Interviewer: A leucine lies exposed on a strand of the target, with a proline on a nearby loop. The target is a PilZ domain-containing protein from Methylobacterium, possibly just one domain of it, with this sequence: MFERRTSERVVIKQIGSIALDEHRSASCLIYDHSEGGVRLTLPNAVDVPEVFVLSMEQSAAPRVCKVIWRKDEEVGAKFHVPSSRPSIRKA

The starting design is a helical minibinder of 83 residues: MSEFERLFRRLSPQNQKFAEWLLRRRRKIIRRAKRRSKREVIEDLEVLIKFLKKQIRENPNPAFEEILKLFEELLEKYKKANQ

The two are predicted to dock like this:
Amino acid sequence: MFERRTSERVVIKQIGSIALDEHRSASCLIYDHSEGGVRLTLPNAVDVPEVFVLSMEQSAAPRVCKVIWRKDEEVGAKFHVPSSRPSIRKA
Amino acid sequence: MSEFERLFRRLSPQNQKFAEWLLRRRRKIIRRAKRRSKREVIEDLEVLIKFLKKQIRENPNPAFEEILKLFEELLEKYKKANQ
């Protein structure tokens, strides 16, 4: 579920960090996320790699994400694999 | 010309984009507050303030401090209305 489901209601849930490369990361705001994906915003959304590592402050382990869509300041991405604890729904 | 406008013009292009992005986030919170509980609005503002404070620690900047004041004023408004 990608949180662009035609709804304009966006609730900021937490801060995240996107690995841009081996030396740089970009902080982002995570709106809402589902078991399968995430919607986030940052000033330079165009610089987000097609596959990226996302660290969310409320999660113990980073997640690998793949971009599904980009729109100016927003990125919708899906989780590739839970990094430390597979979801029962994903197993 | 306001103090923020003078500070804004001195920012790098990347920091100008970040400042504009922050102000758009604030505008979206205000516009959507009517459809959310005051608690939800306060929570959004607290995350944004935390985010901005982190940026200021890593990249001190008077323009970002002015934006932080705007977020803090808005947060205080909603906290008082939450009586």

How do they meet?

Designer: Every structure and binding outcome here is computed, and none is measured. From the binder's second helix, Trp21 lies against that leucine, Leu29, and that proline, Pro43, as well as Thr41, Leu42 and Glu73. From its third helix, Phe51 covers the target's Ile15, Ser27, Cys28 and Leu29. Each variant is compared with the parent, the best design so far.

Interviewer: Imagine a variant that differs from the parent only by R36Q. How does its affinity compare?

Designer: It is predicted to be roughly unchanged, so the parent stays. Arg36, in a binder loop, hydrogen-bonds to the backbone of the target's Val10 and touches Val11. The neutral glutamine rests against the target's Arg9 instead, which suggests the original contacts are dispensable.

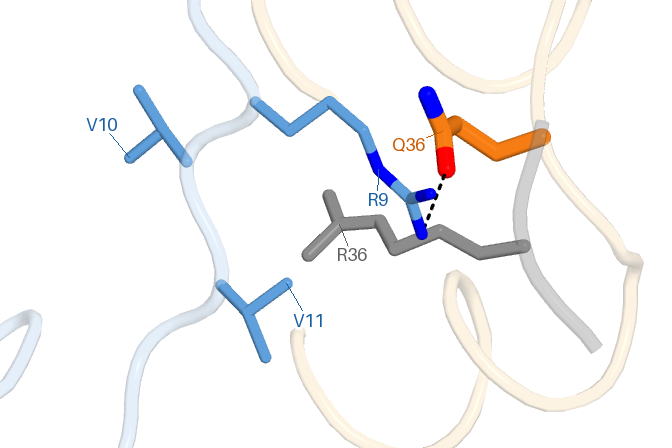
R36Q near the target's Arg9, Val10 and Val11, with the old side chain gray, the new one orange and target residues blue. In every panel, a dashed line is a polar contact in that particular model; some don't hold up in repeat predictions, and the text doesn't count them.

Interviewer: Do R25V, D44M and F51W together improve recognition?

Designer: No, predicted recognition worsens, and they are dropped. On the second helix, Val25 touches the target's Leu29 but cannot make arginine's hydrogen bond to Thr41 or salt bridge to Glu73. On the third, Met44 gives up a hydrogen bond to the target's Ile12 backbone, and the larger Trp51 loses Cys28. Any of these could be responsible.

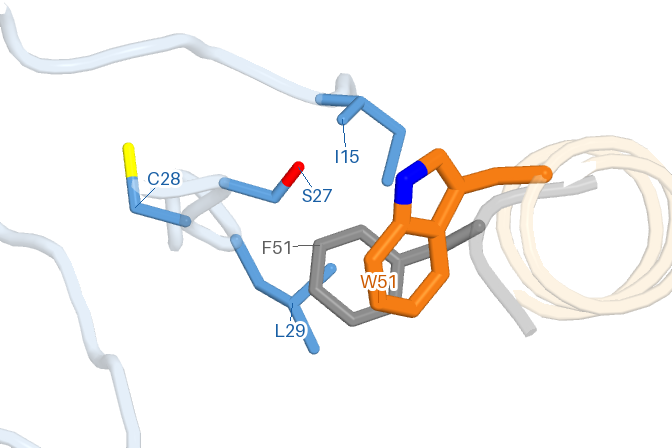
F51W beside the target's Ile15, Ser27, Cys28 and Leu29.

Interviewer: Is K50M with Q55L harmful or helpful to the complex?

Designer: Harmful in the prediction, so neither is kept. Lys50, on the third helix, lies along the target's Ile15 and pairs with Glu57. Methionine has no charge and only grazes Ile15, while Leu55 loses glutamine's faint contact with the target's Ser27. The binder's Lys54 takes over the pairing with Glu57, apparently without making up the difference.

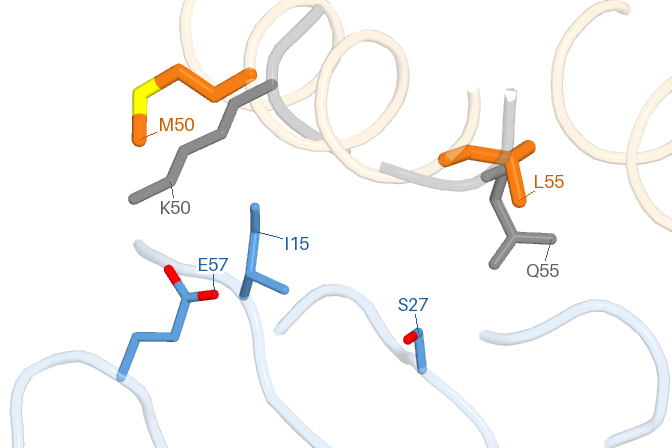
K50M and Q55L with the target's Ile15, Ser27 and Glu57.

Interviewer: How would you rate R25Y?

Designer: Most likely very harmful to predicted binding, and it is discarded. The variant has no reliable placement on the target. Arginine's links to the target's Thr41 and Glu73 are at stake, and I infer that a long, rigid aromatic side chain fits poorly here.

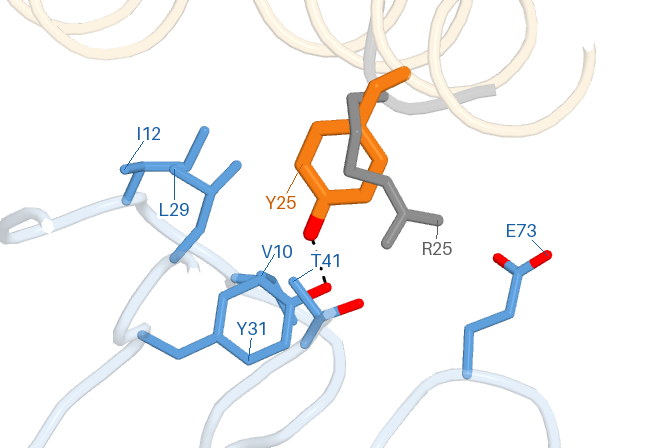
R25Y amid the target's Val10, Ile12, Leu29, Tyr31, Thr41 and Glu73.

Interviewer: Does binding get worse or better with R35F?

Designer: Neither, by the prediction, and the parent stands. Arg35, in the binder's loop, has no lasting contact, and phenylalanine merely brushes the target's Glu8. That charged edge probably offers a ring little to bury against.

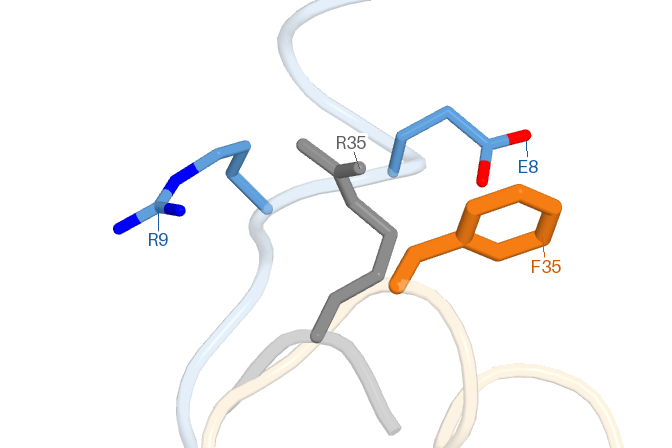
R35F near the target's Glu8 and Arg9.

Interviewer: How do R32T and R36V change affinity?

Designer: They probably leave the computed affinity unchanged, and are not kept. Arg32, on the second helix, and Arg36 lose their hydrogen bonds to the target's backbone at Glu8 and Val10, and both replacements settle against its Arg9. The binder's Arg35 now pairs with Glu8, so this edge seems able to swap contacts.

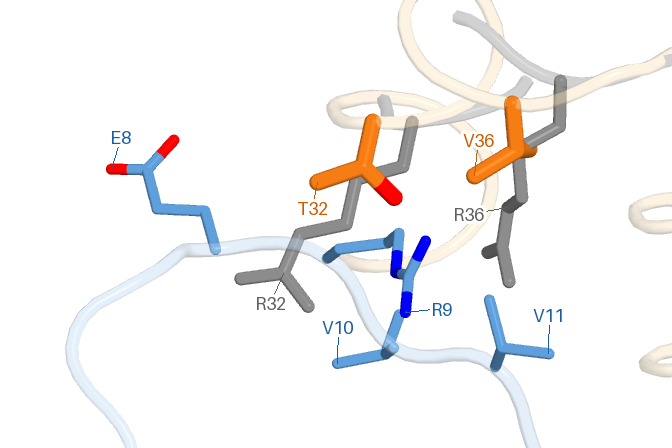
R32T and R36V along the target's Glu8, Arg9, Val10 and Val11.

Interviewer: Picture the parent with A19G, R27E and K50R. How does its affinity compare?

Designer: It is predicted to be higher, and this variant becomes the parent. Positions 19 and 27, on the second helix, make no stable target contact before or after. Arg50 keeps lysine's contacts with the target's Ile15 and Glu57, and its broad guanidinium group may suit the carboxylate better. The binder's Arg32 and Arg35 gain polar contacts with Ser7 and Glu8, while its Leu48 loosens. No single mutation can take the credit.

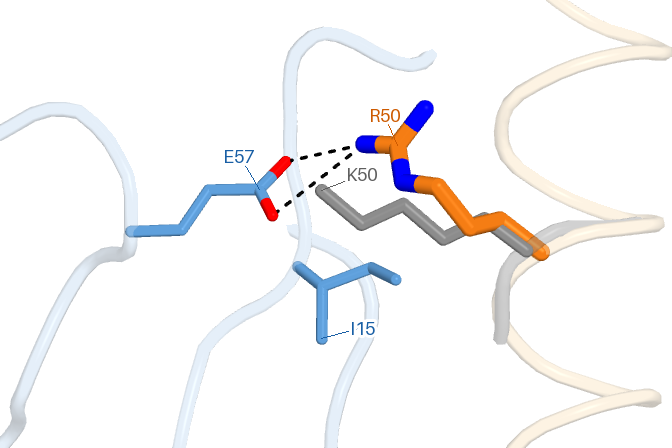
K50R with the target's Ile15 and Glu57.

Interviewer: Do F18M and W21S improve recognition?

Designer: No, it is predicted to be far worse, and the pair is rejected. No dependable complex emerges. In the parent, Phe18 on the second helix touches the target's Pro43, while Trp21 spreads across the patch from Leu29 to Pro43 and hydrogen-bonds to Thr41. Serine is too small to cover that surface, though this variant cannot separate the two mutations.

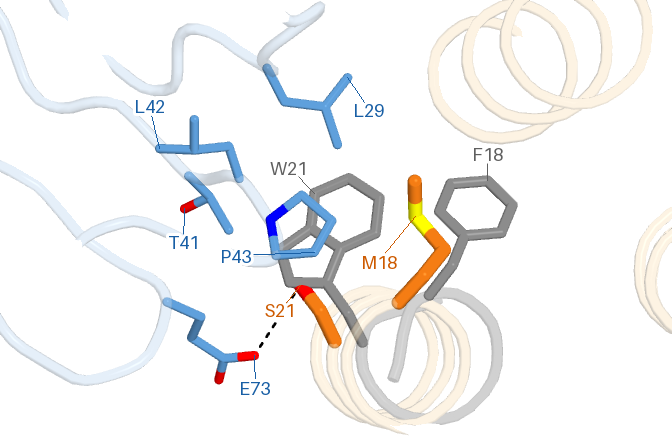
W21S and F18M by the target's Leu29, Thr41, Leu42, Pro43 and Glu73.

Interviewer: Are I29K, R32Q and L48F harmful or helpful together?

Designer: Very harmful in the model, so the parent remains. The binder's position becomes uncertain. In the parent, Ile29 on the second helix touches the target's Ile12, Arg32 reaches Ser7 and Val10, and Leu48 on the third helix grazes Leu29. A charge beside Ile12 or extra bulk at position 48 could disturb the nonpolar contact or the binder's own fold.

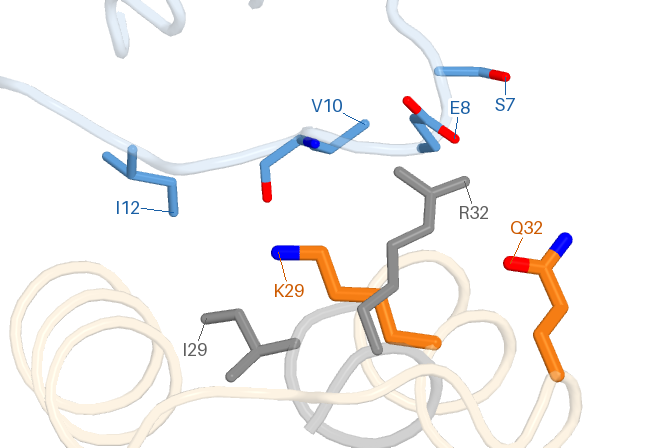
R32Q and I29K, laid onto the parent's pose, with the target's Ser7, Glu8, Val10 and Ile12.

Interviewer: Rate the combination of R25H, V47K and R50V.

Designer: Most likely very harmful to computed binding, and it goes no further. The prediction finds no convincing arrangement. The mutations remove the arginines that pair with the target's Glu73 and Glu57. They also put a charge where Val47, on the third helix, nestles against the target's Ile12 and Gln14, close to its Lys13. The blame cannot be divided.

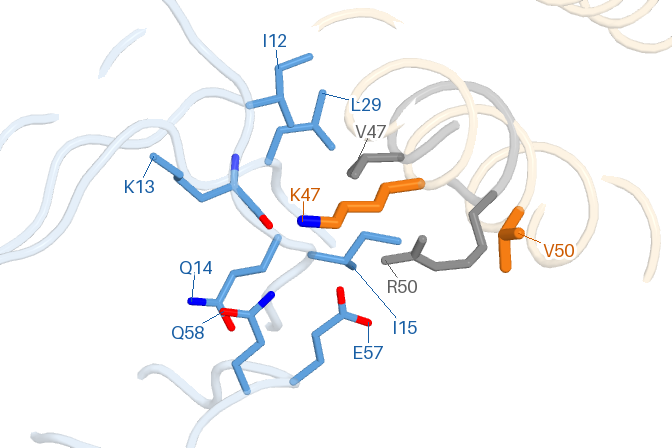
V47K and R50V, laid onto the parent's pose, with the target's Ile12, Lys13, Gln14, Ile15, Leu29, Glu57 and Gln58.

Interviewer: Does binding get worse or better with F18M alone?

Designer: Better, the prediction says, and this is the new parent. Methionine touches the target's Pro43 just as phenylalanine does, perhaps fitting more easily because it is flexible. The binder's Leu48 regains Ile12 while Arg25 and Arg32 shed contacts, so the contacts give no clear explanation. The result does implicate W21S in the earlier pair.

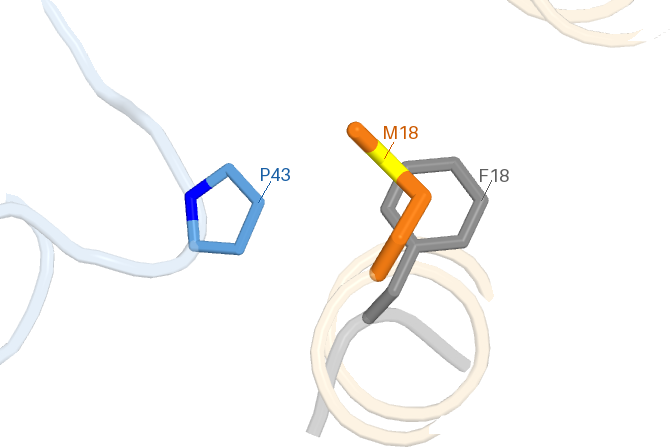
F18M beside the target's Pro43.

Interviewer: How does D44N change affinity?

Designer: It probably lowers the modelled affinity, so Asp44 stays. Asparagine keeps the hydrogen bond to the target's Ile12 backbone but leans on Val11 instead of Ile12, and the binder's Leu48 also loses Ile12. Looser packing there may be the cost, despite small gains on the second helix.

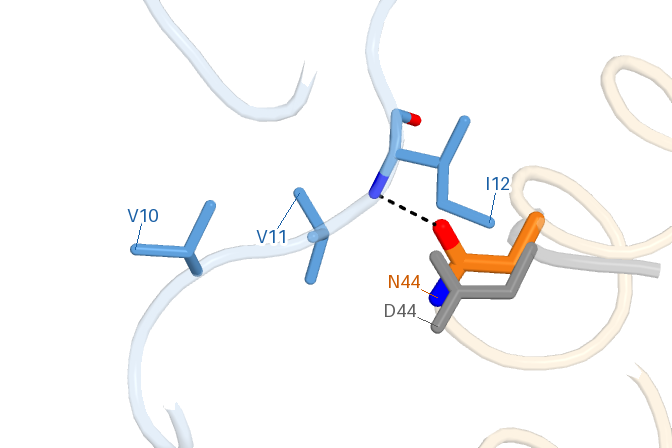
D44N with the target's Val10, Val11 and Ile12.

Interviewer: Suppose a variant differs only by R25H and R36E. How does its affinity compare?

Designer: It is expected to be comparable, and the parent is retained. His25 gives up the salt bridge to the target's Glu73 and lightly touches Ile12, Leu29, Tyr31 and Thr41. Glu36 loses the bond to the target's Val10 backbone, which the binder's Arg32 picks up. So the Arg25 salt bridge seems optional here, and tyrosine's trouble looks more like a matter of size.

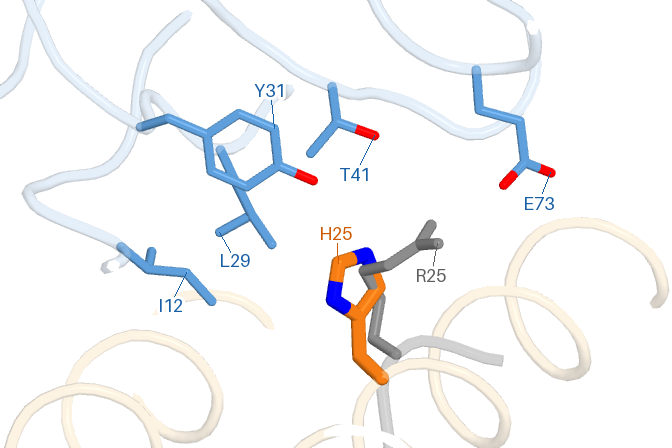
R25H among the target's Ile12, Leu29, Tyr31, Thr41 and Glu73.

Interviewer: Do W21V, R25Y and E40Y improve recognition?

Designer: No, predicted recognition falls sharply, and all are dropped. There is no trustworthy bound structure. Valine can supply neither Trp21's broad face nor its hydrogen bond to the target's Thr41, and R25Y is damaging by itself in the starting design. Glu40, on the third helix, has no firm contact to lose, so that mutation's part is unclear.

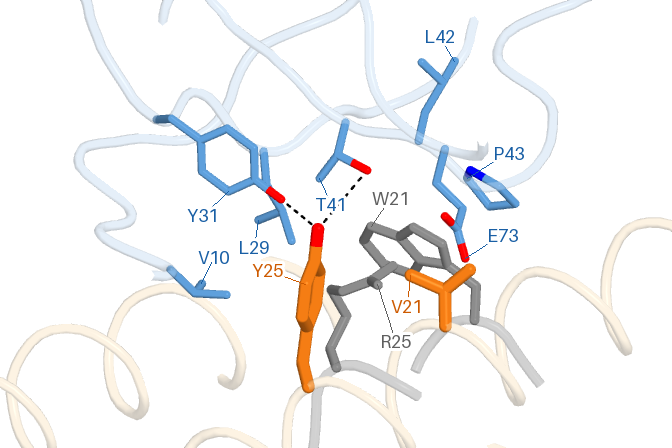
W21V and R25Y with the target's Val10, Leu29, Tyr31, Thr41, Leu42, Pro43 and Glu73.

Interviewer: Is M18Y with R24H harmful or helpful?

Designer: It is computed to be harmful, and the parent holds. Tyr18 still touches the target's Pro43, but restores a ring where methionine does better than phenylalanine. On the same helix, His24 turns arginine's salt bridge with the target's Glu73 into a hydrogen bond. Either could contribute.

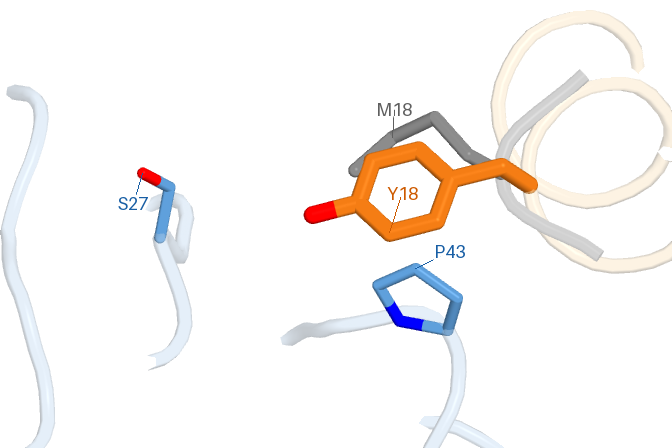
M18Y with the target's Ser27 and Pro43.

Interviewer: How do you rate R36Q with D44S?

Designer: Most likely beneficial to predicted binding, and both are carried forward. Gln36 loses the hydrogen bond to the target's Val10. Ser44 both bonds to the target's Ile12 backbone and stays against that residue, while the binder's Glu43 and Val47 now reach Lys13. A smaller side chain may let the third helix sit closer. R36Q is neutral in the starting design, which points toward serine, but D44S is never tried alone.

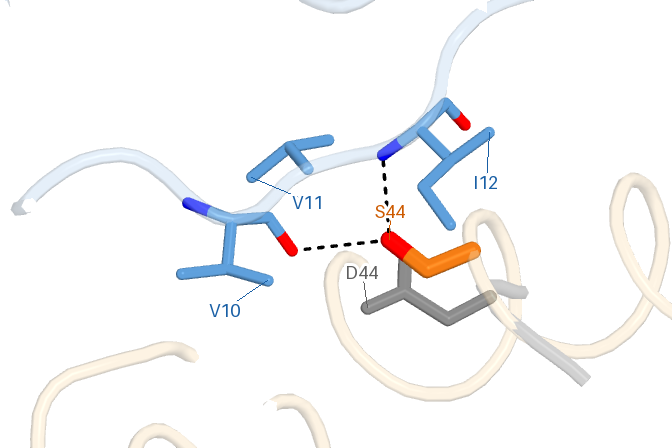
D44S with the target's Val10, Val11 and Ile12.

Interviewer: Which design is best overall?

Designer: That last variant, carrying F18M, A19G, R27E, R36Q, D44S and K50R. It is predicted to bind far better than the start, with a confidently modelled interface. Its sequence is: MSEFERLFRRLSPQNQKMGEWLLRRREKIIRRAKRQSKREVIESLEVLIRFLKKQIRENPNPAFEEILKLFEELLEKYKKANQ

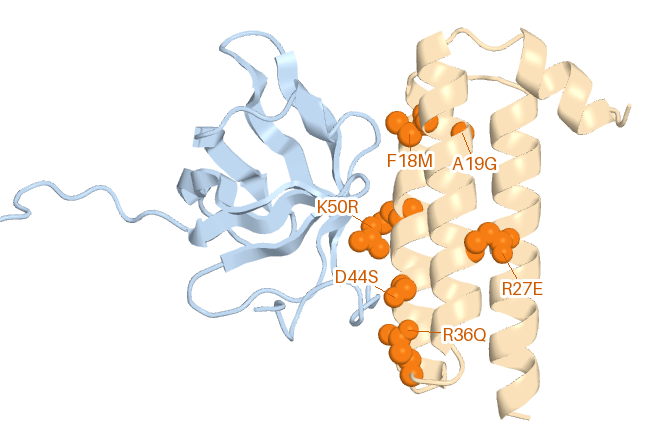
The final complex, with the target pale blue, the binder pale orange and side chains that differ from the start as orange spheres.

Interviewer: What does this target want from a binder?

Designer: The predictions favor a nonpolar center with polar contacts around it. On the second helix, that means Trp21 over the target's Leu29, Thr41 and Pro43, and flexible Met18 against Pro43. Arg24 and Arg25 face the target's Glu73, though histidine appears tolerable at 25.

On the third helix, the favored designs keep Val47, Leu48 and Phe51 over the target's Ile12, Ile15 and Leu29, although none is tested singly. They have a long, positive side chain at 50 for Glu57, and small, polar Ser44 for the Ile12 backbone. Binder positions 35 and 36 seem permissive.

The predictions argue against shrinking Trp21, tyrosine at 25 and asparagine at 44. Less certainly, because the mutations come in groups, they disfavor removing the charge at 24 or 50, adding one at 29 or 47, and enlarging 48 or 51.